# Tuning a minibinder against a bacterial DJ-1/PfpI domain-containing protein

Target, a bacterial DJ-1/PfpI domain-containing protein: MAIAGKKVLMVVPPEFQDKEYERVRRLLEAQGAKVTVASLYPGQIRGERGLITKADVAVSDVKYYDYDGLVFVGGEGARKYFYDDEKVLKLAKDAKYKPMGALSTAVGIFAYAEVLKNKRTTGSRNIIRMVEALGAKYTGEPVCVDDKLVTAVGPDDAERFANAFAEALAK

Starting minibinder: MEEEYDYTDDEEEERLFLQIVKMMVEEMRKSKNTGNKRYYRRILIALFFLYAKYEKEQEERRRRR

A model of the two together, with the target as the first chain:
């Protein structure tokens, strides 16, 4: 498999979108990726619909260069905890030349990290004005690929997103 | 522009909101110190959150007619 052994950091907030997290992790791991989960703190995190998972590491302890690509998962927690978290924004900024993915509201993390200027993106419909104000070209596609940047509208697009991200990761 | 459908309050509110956002993004990007950049970012986060709630309320009001 083209991504076997690739190291993927999944950046997952408390109150993450359960379907986005579960489907993307499952599909990347099924293709041989080694997934590490980062959040505000290591330990248990709960999705907005109740799914329990474990963060392996805090974002503040992440070295971006240890990973081949990064995926940022959406949900209410992306807005609540990540949009103004200096370590999360710095991570996105530092890793901007790697394969980077975000679903739904997590695209706002890239907007506030100022890595979307003149980039084509999609994302949750409720952040269109935000990402455009911060320089993105919002496409509205279910999944949007601009070079190594992969974005998706929402949880129903998680499978297409994961496959597009795996393609970017394999390059 | 000469004959515009008159949703004057809603359209003017949106235009004023977007003007404020544009000014804040410009000020954030011009800021030389990280504290000022964070200040504008926090305001933008709050403004877009409130705007999304306002849009949702307006959509619900229209559906009830």
């Amino acid at each position: 498999m083209a991504i076997a052994g690739k190291k993927v950091l999944m950046v997952v907030p408390p109150e993450f979108q359960d379907k986005e997290y579960e489907r993307v992790r499952r599909l990347l791991e099924a293709q041989g990726a080694k997934v590490t989960v980062a959040s505000l703190y290591p330990g248990q995190i709960r999705g907005e619909r109740g799914l329990i998972t474990k963060a392996d590491v805090a974002v503040s302890d992440v070295k971006y260069y240890d990973y081949d690509g990064l995926v940022f998962v959406g949900g209410e927690g992306a807005r609540k905890y990540f949009y103004d978290d200096e370590k999360v924004l710095k991570l996105a900024k530092d890793a901007k030349y790697k394969p980077m993915g975000a679903l739904s509201t997590a695209v706002g993390i890239f907007a506030y990290a100022e890595v979307l200027k003149n980039k084509r993106t999609t994302g949750s419909r409720n952040i269109i004005r935000m990402v455009e104000a911060l320089g993105a070209k919002y496409t509205g596609e279910p999944v949007c690929v601009d070079d190594k940047l992969v974005t998706a509208v929402g949880p129903d697009d998680a499978e297409r997103f994961a496959n597009a991200f795996a393609e970017a990761l394999a390059k | 522009m000469e004959e515009e459908y008159d949703y004057t309050d809603d359209e003017e509110e949106e235009r004023l909101f977007l003007q404020i956002v544009k000014m804040m993004v410009e000020e954030m990007r011009k800021s030389k110190n990280t504290g000022n950049k964070r200040y504008y970012r926090r305001i933008l986060i709050a403004l877009f959150f409130l705007y999304a709630k306002y849009e949702k309320e307006q959509e619900e009001r229209r559906r009830r007619r």

Every structure here, and every gain, loss or neutral effect, is computed rather than measured.

## 1. L18A and F48Q

The starting design serves as the template, meaning the best design so far. Its Leu18, on helix 1, rests against target Arg129, while Phe48, on helix 2, covers target Arg129, Met130 and Ala133.

This candidate ranks far worse. Ala18 hardly reaches Arg129, and Gln48 trades the ring's contacts for a hydrogen bond to the backbone of target Asn126. That bond probably cannot repay the lost nonpolar burial, though either substitution could contribute.

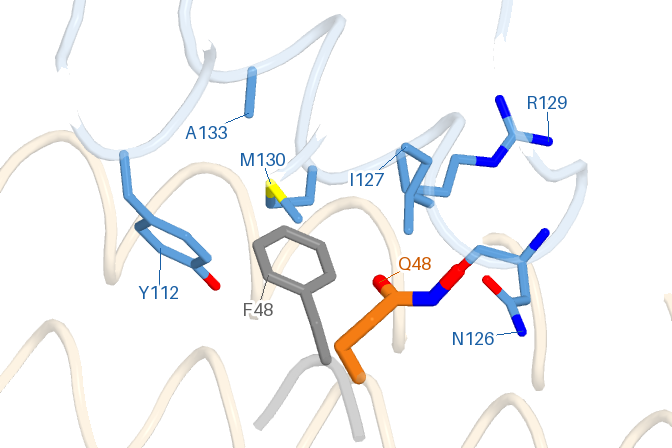
F48Q near target Asn126, Arg129 and Met130, with the old side chain gray, the new one orange and target residues blue. The close-ups each come from a single predicted structure, whose polar contacts are dashed; a bond that most other predictions lack is treated as absent in the text.

## 2. L18Y and I45M

Binder Leu18 again starts against target Arg129. Binder Ile45, on helix 2, sits among target Tyr83, Asp84 and Tyr112.

The pair is inferior by the score. Tyr18 adds a hydrogen bond to Arg129 and Met45 keeps the same neighbors, so the contacts do not explain the drop. Flexible methionine may fit less snugly than branched isoleucine.

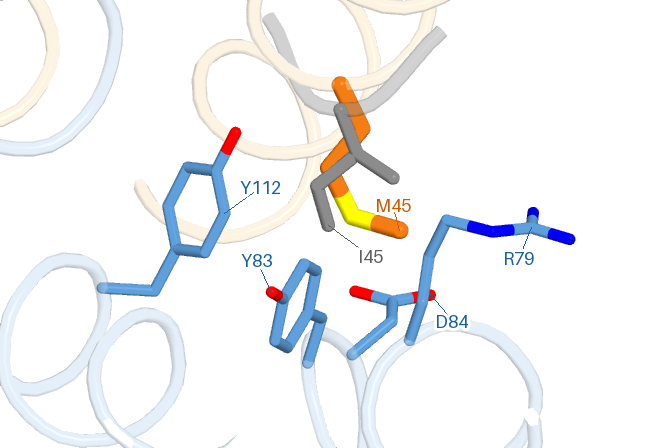
I45M beside target Tyr83, Asp84 and Tyr112.

## 3. R29M and A52L

Binder Arg29, on helix 1, forms a salt bridge with target Glu114 and a hydrogen bond to the Leu134 backbone, but lies near the target's positively charged Lys117. Binder Ala52, on helix 2, only grazes target Asn126.

The substitutions are predicted to be tolerated, and the template stays. Met29 leans on Glu114, Leu52 meets Asn126, and binder Lys37 takes over the salt bridge. That replacement may be why Arg29 is dispensable.

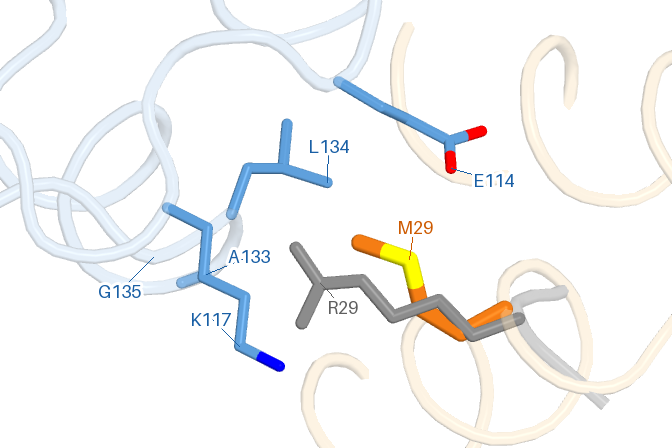
R29M near target Glu114, Lys117 and Leu134.

## 4. R29V and F49H

Binder Arg29, with its mix of attraction and repulsion, is replaced together with Phe49, which lies on helix 2 against target Arg79.

The result is computed to be favorable, and both substitutions enter the template. Val29 only brushes target Glu114 and Leu134, and binder Lys37 again pairs with Glu114. His49 keeps a ring against Arg79 and adds a hydrogen bond to it. Removing Arg29 brought no net gain in the previous candidate, so that bond is a plausible source of the improvement, but it is not isolated.

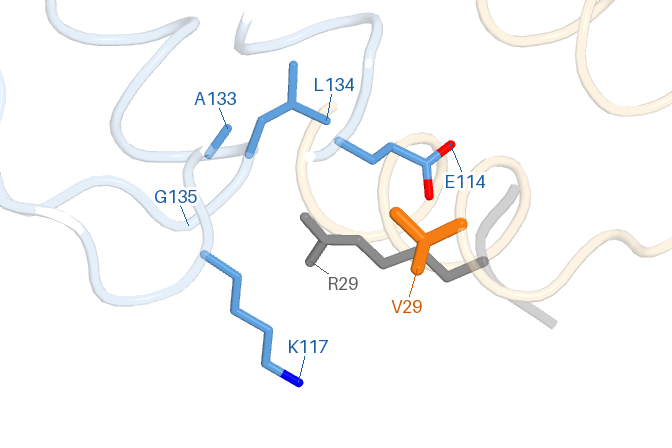
R29V near target Glu114, Lys117 and Leu134.

## 5. I45W and A52R

In the new template, binder Ile45 still sits among target Tyr83, Asp84 and Tyr112, and Ala52 rests against target Asn126.

This combination is predicted to be severely damaging. Trp45 lies against target Arg79 and Tyr83 and gives up the Asp84 contact, while binder Arg38 loses its salt bridge to target Glu86. Arg52 hydrogen-bonds to Asn126 but brings positive charge near target Arg125. Excess bulk and repulsion are both reasonable suspects.

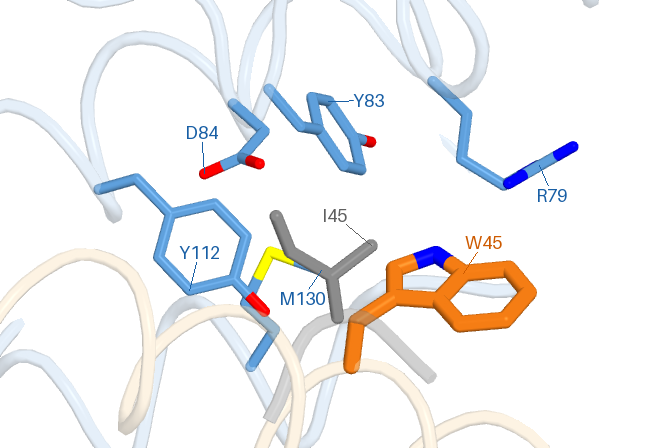
I45W among target Arg79, Tyr83, Asp84 and Tyr112.

## 6. R41S and F48W

Binder Arg41, on helix 2, bridges target Asp84 and Glu86 and lies along Leu89 and Tyr112. Binder Phe48 covers target Arg129 and Met130.

The candidate is far inferior by the score. The prediction finds no reliable binding arrangement, so new contacts cannot be assigned. Serine lacks arginine's reach and charge, and tryptophan may be too large for the phenylalanine site.

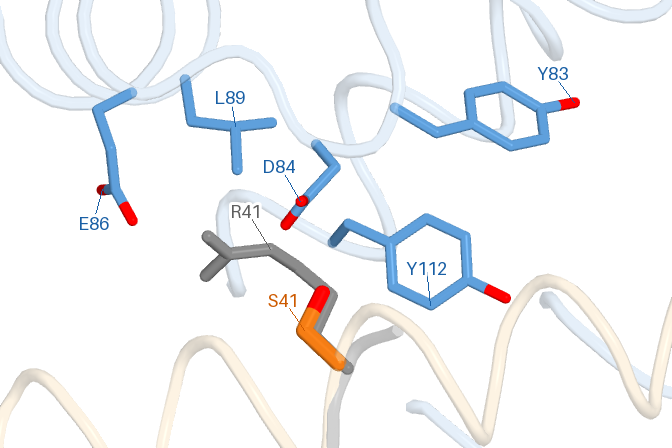
R41S, with the variant overlaid on the template's pose, near target Asp84, Glu86 and Tyr112.

## 7. R38K and R41K

Both binder arginines, on helix 2, form salt bridges with target Asp84 and Glu86. Arg38 also hydrogen-bonds to the Asp84 backbone.

Although charge is conserved, the pair is computed to be strongly unfavorable. Lys38 scarcely engages either acid. Lys41 keeps target Glu86, Leu89 and Tyr112 but loses Asp84. This acidic patch seems to need arginine's broad guanidinium group, which can donate hydrogen bonds to several partners at once.

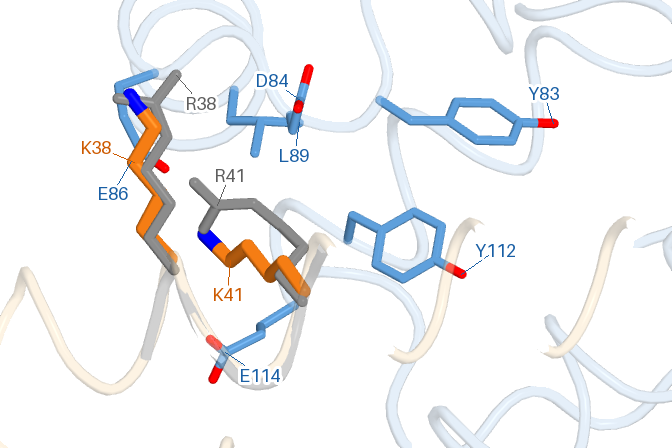
R38K and R41K facing target Asp84 and Glu86.

## 8. K37Y and F48T

Binder Lys37, on helix 2, supplies the salt bridge to target Glu114, and Phe48 covers target Arg129 and Met130.

With both replaced, the design ranks much worse. The binder shifts on the target: Tyr37 hydrogen-bonds to Glu114, while Thr48 hydrogen-bonds to target Tyr112 and touches Ile127 and Met130. Binder Lys32 now pairs with Glu114 but approaches target Lys93. The shift may reflect a small side chain failing to fill the ring's space.

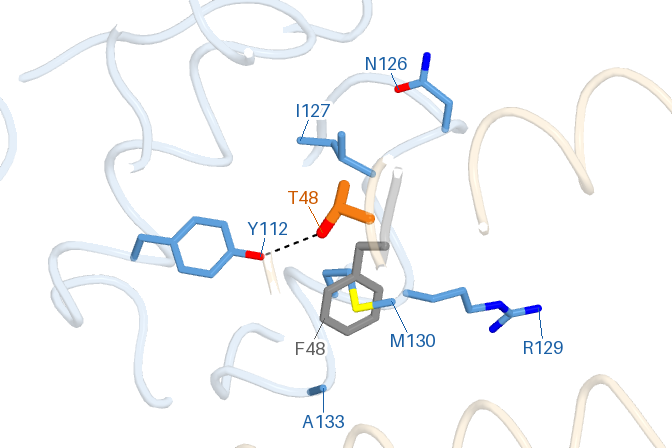
F48T near target Tyr112, Ile127 and Met130.

## 9. V29N and R41H

Binder Val29 has only slight contact with target Glu114 and Leu134, whereas Arg41 ties together target Asp84 and Glu86.

The predicted damage is large. Asn29 makes no lasting contact, and His41 turns to target Tyr112 and Glu114, leaving both salt bridges behind. Binder Val25 also comes away from target Ala133 and Leu134. Histidine is shorter and mostly uncharged, making it the likelier cause, though Asn29 may share the blame.

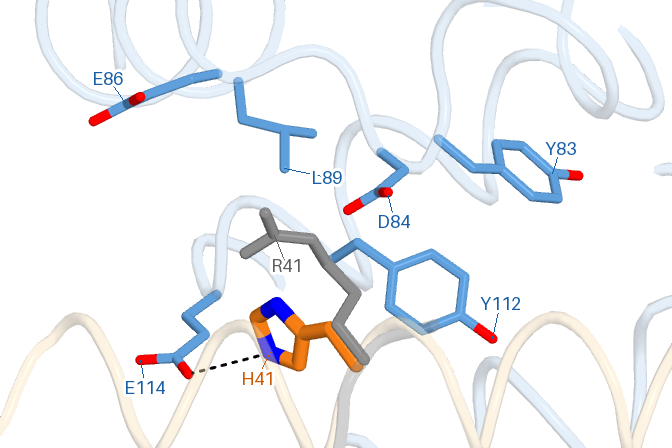
R41H among target Asp84, Glu86, Tyr112 and Glu114.

## 10. R38P and F48L

Binder Arg38 engages target Asp84 and Glu86, and Phe48 lies over target Arg129 and Met130.

These substitutions rank far worse than the template. Pro38 largely loses the acids and may also strain helix 2. Leu48 keeps the ring's partners, so position 38 offers the more obvious explanation, but leucine's own effect remains unknown.

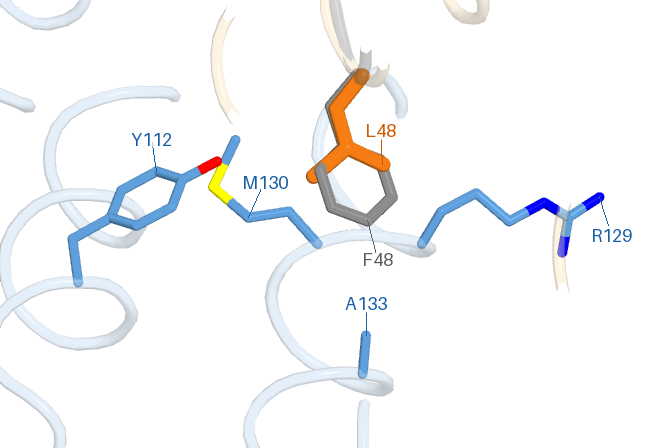
F48L against target Arg129 and Met130.

## 11. Y51E and A52N

On helix 2, binder Tyr51 rests against target Arg129 and Ala52 against target Asn126.

The ranking is essentially unchanged, and neither substitution is kept. Glu51 adds a salt bridge to Arg129, and Asn52 hydrogen-bonds to the Asn126 backbone. Meanwhile binder Leu18 leaves Arg129, and binder Arg38 loses target Glu86. Gains and losses may cancel, or the new bonds may offer little over bonds to water.

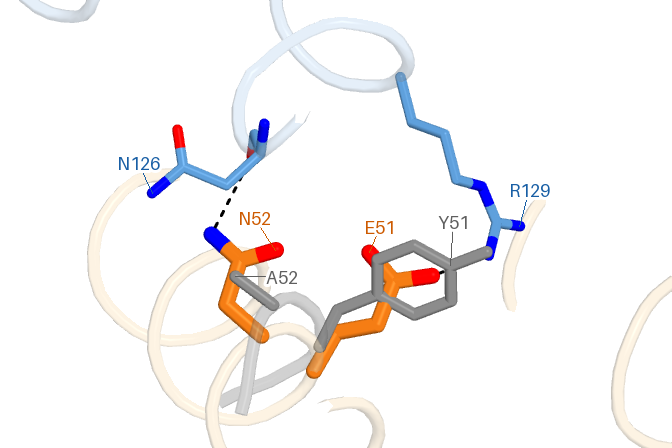
Y51E and A52N beside target Arg129 and Asn126.

## 12. D10E and L44A

Binder Asp10, on helix 1, has no persistent target partner. Leu44, on helix 2, just brushes target Tyr112.

This candidate is superior by the score and becomes the template. Glu10 stays out of contact and Ala44 remains marginal, but binder Met28 now settles against target Tyr112, while Leu18 leaves target Arg129. Trimming Leu44 may make room for Met28, and glutamate suits a helix better than aspartate. Neither effect is tested alone.

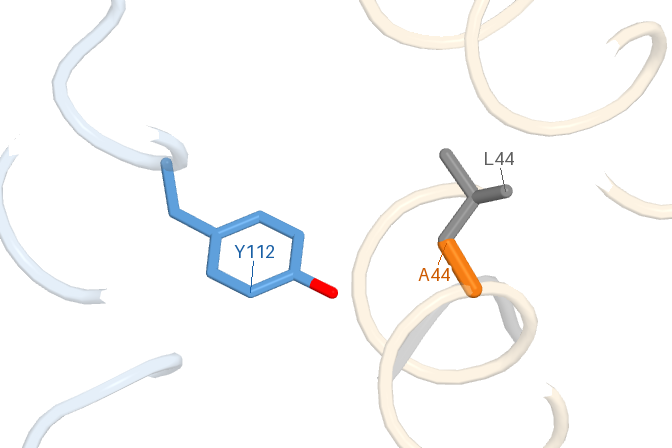
L44A near target Tyr112.

## 13. M28F and K53Q

Binder Met28, on helix 1, now touches target Tyr112 and Glu114. Lys53, on helix 2, makes no regular target contact.

The computed effect is neutral, so the template stands. Phe28 additionally reaches target Leu134, binder Leu18 returns to target Arg129, and Gln53 stays free. Methionine apparently fills this site well enough.

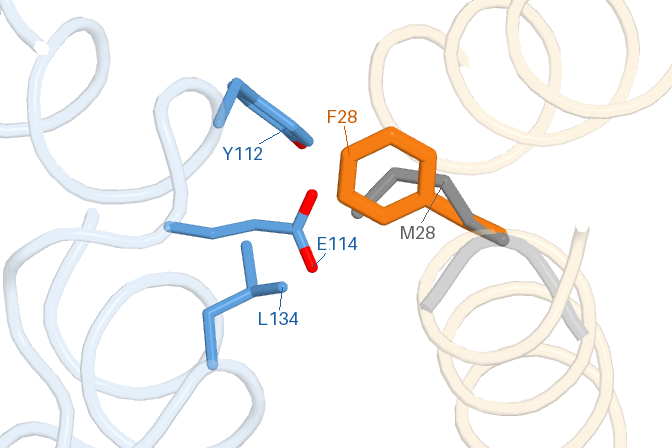
M28F among target Tyr112, Glu114 and Leu134.

## 14. M28F and Y51W

Binder Met28, against target Tyr112 and Glu114, is now replaced alongside Tyr51, which lies against target Arg129.

The two rank level with the template and are not retained. Phe28 again reaches target Leu134, and Trp51 stays on Arg129, joined by binder Leu18 and a salt bridge from binder Glu55. Both sites seem to accept larger rings without rewarding them.

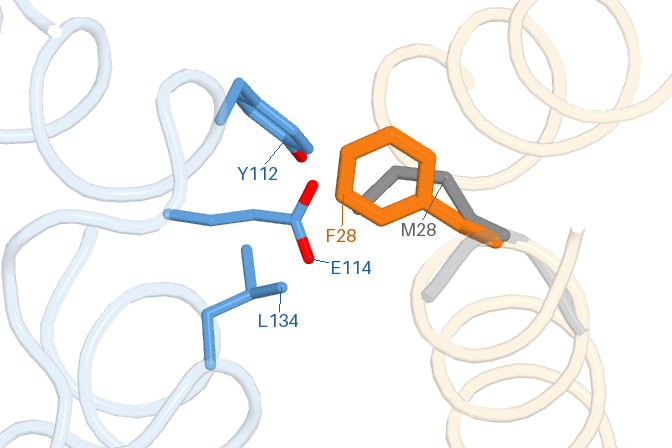
M28F with target Tyr112, Glu114 and Leu134.

## 15. D9E and I20T

Binder Asp9 and Ile20 are on helix 1, and neither consistently touches the target.

The changes are predicted to be tolerated, with no advantage. Glu9 and Thr20 also stay clear of the target, which probably explains the indifference.

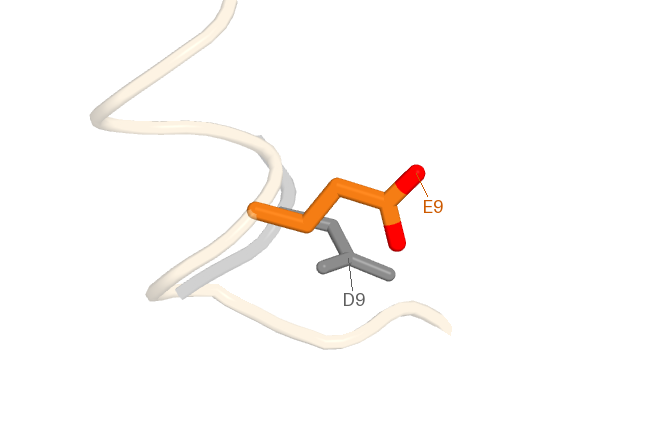
D9E, with no target residue close enough to draw.

## 16. L16G and Y51W

Binder Leu16, on helix 1, has no stable target contact, while Tyr51 rests against target Arg129.

The candidate ranks about the same, leaving the template in place. Gly16 remains outside the interface, and Trp51 preserves the Arg129 contact. Glycine usually weakens a helix, but no cost is evident here.

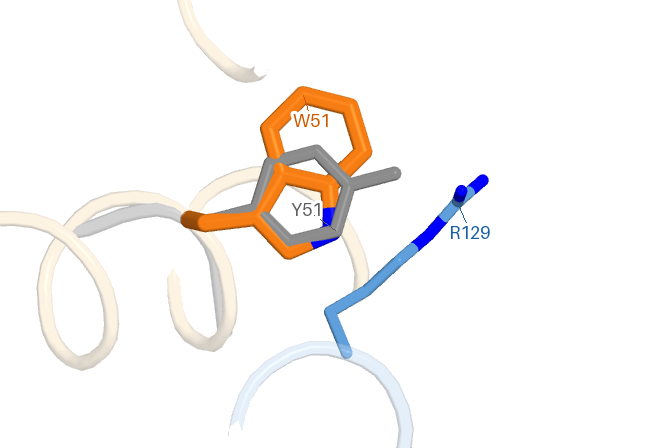
Y51W against target Arg129.

## The resulting design

The best design is candidate 12, carrying D10E, R29V, L44A and F49H. It ranks better than the start, and its interface is predicted with confidence.

Final sequence: MEEEYDYTDEEEEERLFLQIVKMMVEEMVKSKNTGNKRYYRRIAIALFHLYAKYEKEQEERRRRR

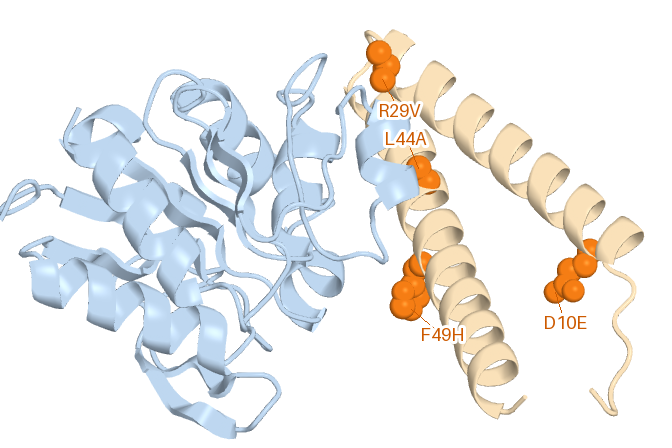
The final complex, with the target pale blue, the binder pale orange and side chains that differ from the start as orange spheres.

## What the predictions favor

Binder helix 2 carries most of the interface. The predictions favor arginines at 38 and 41 for the target's acidic Asp84/Glu86 patch, supported by Arg42 at Asp84. They favor isoleucine at 45, between target Tyr83 and Tyr112, and phenylalanine at 48, over target Arg129 and Met130. Every candidate altering 38, 41, 45 or 48 ranks worse, although each carries two substitutions.

Around that core, the preferred design has binder Lys37 paired with target Glu114, His49 hydrogen-bonded to target Arg79, and small side chains at 29 and 44. Nonpolar binder Val25 and Met28 cover the target surface around Leu134 and Tyr112. Binder positions 28, 51 and 52 allow some variety.

The predictions argue against replacing binder Arg38 and Arg41, even with lysine, against resizing 45 or making 48 polar, and possibly against positive charge near target Arg125. Extra bonds at the rim do not by themselves improve predicted binding.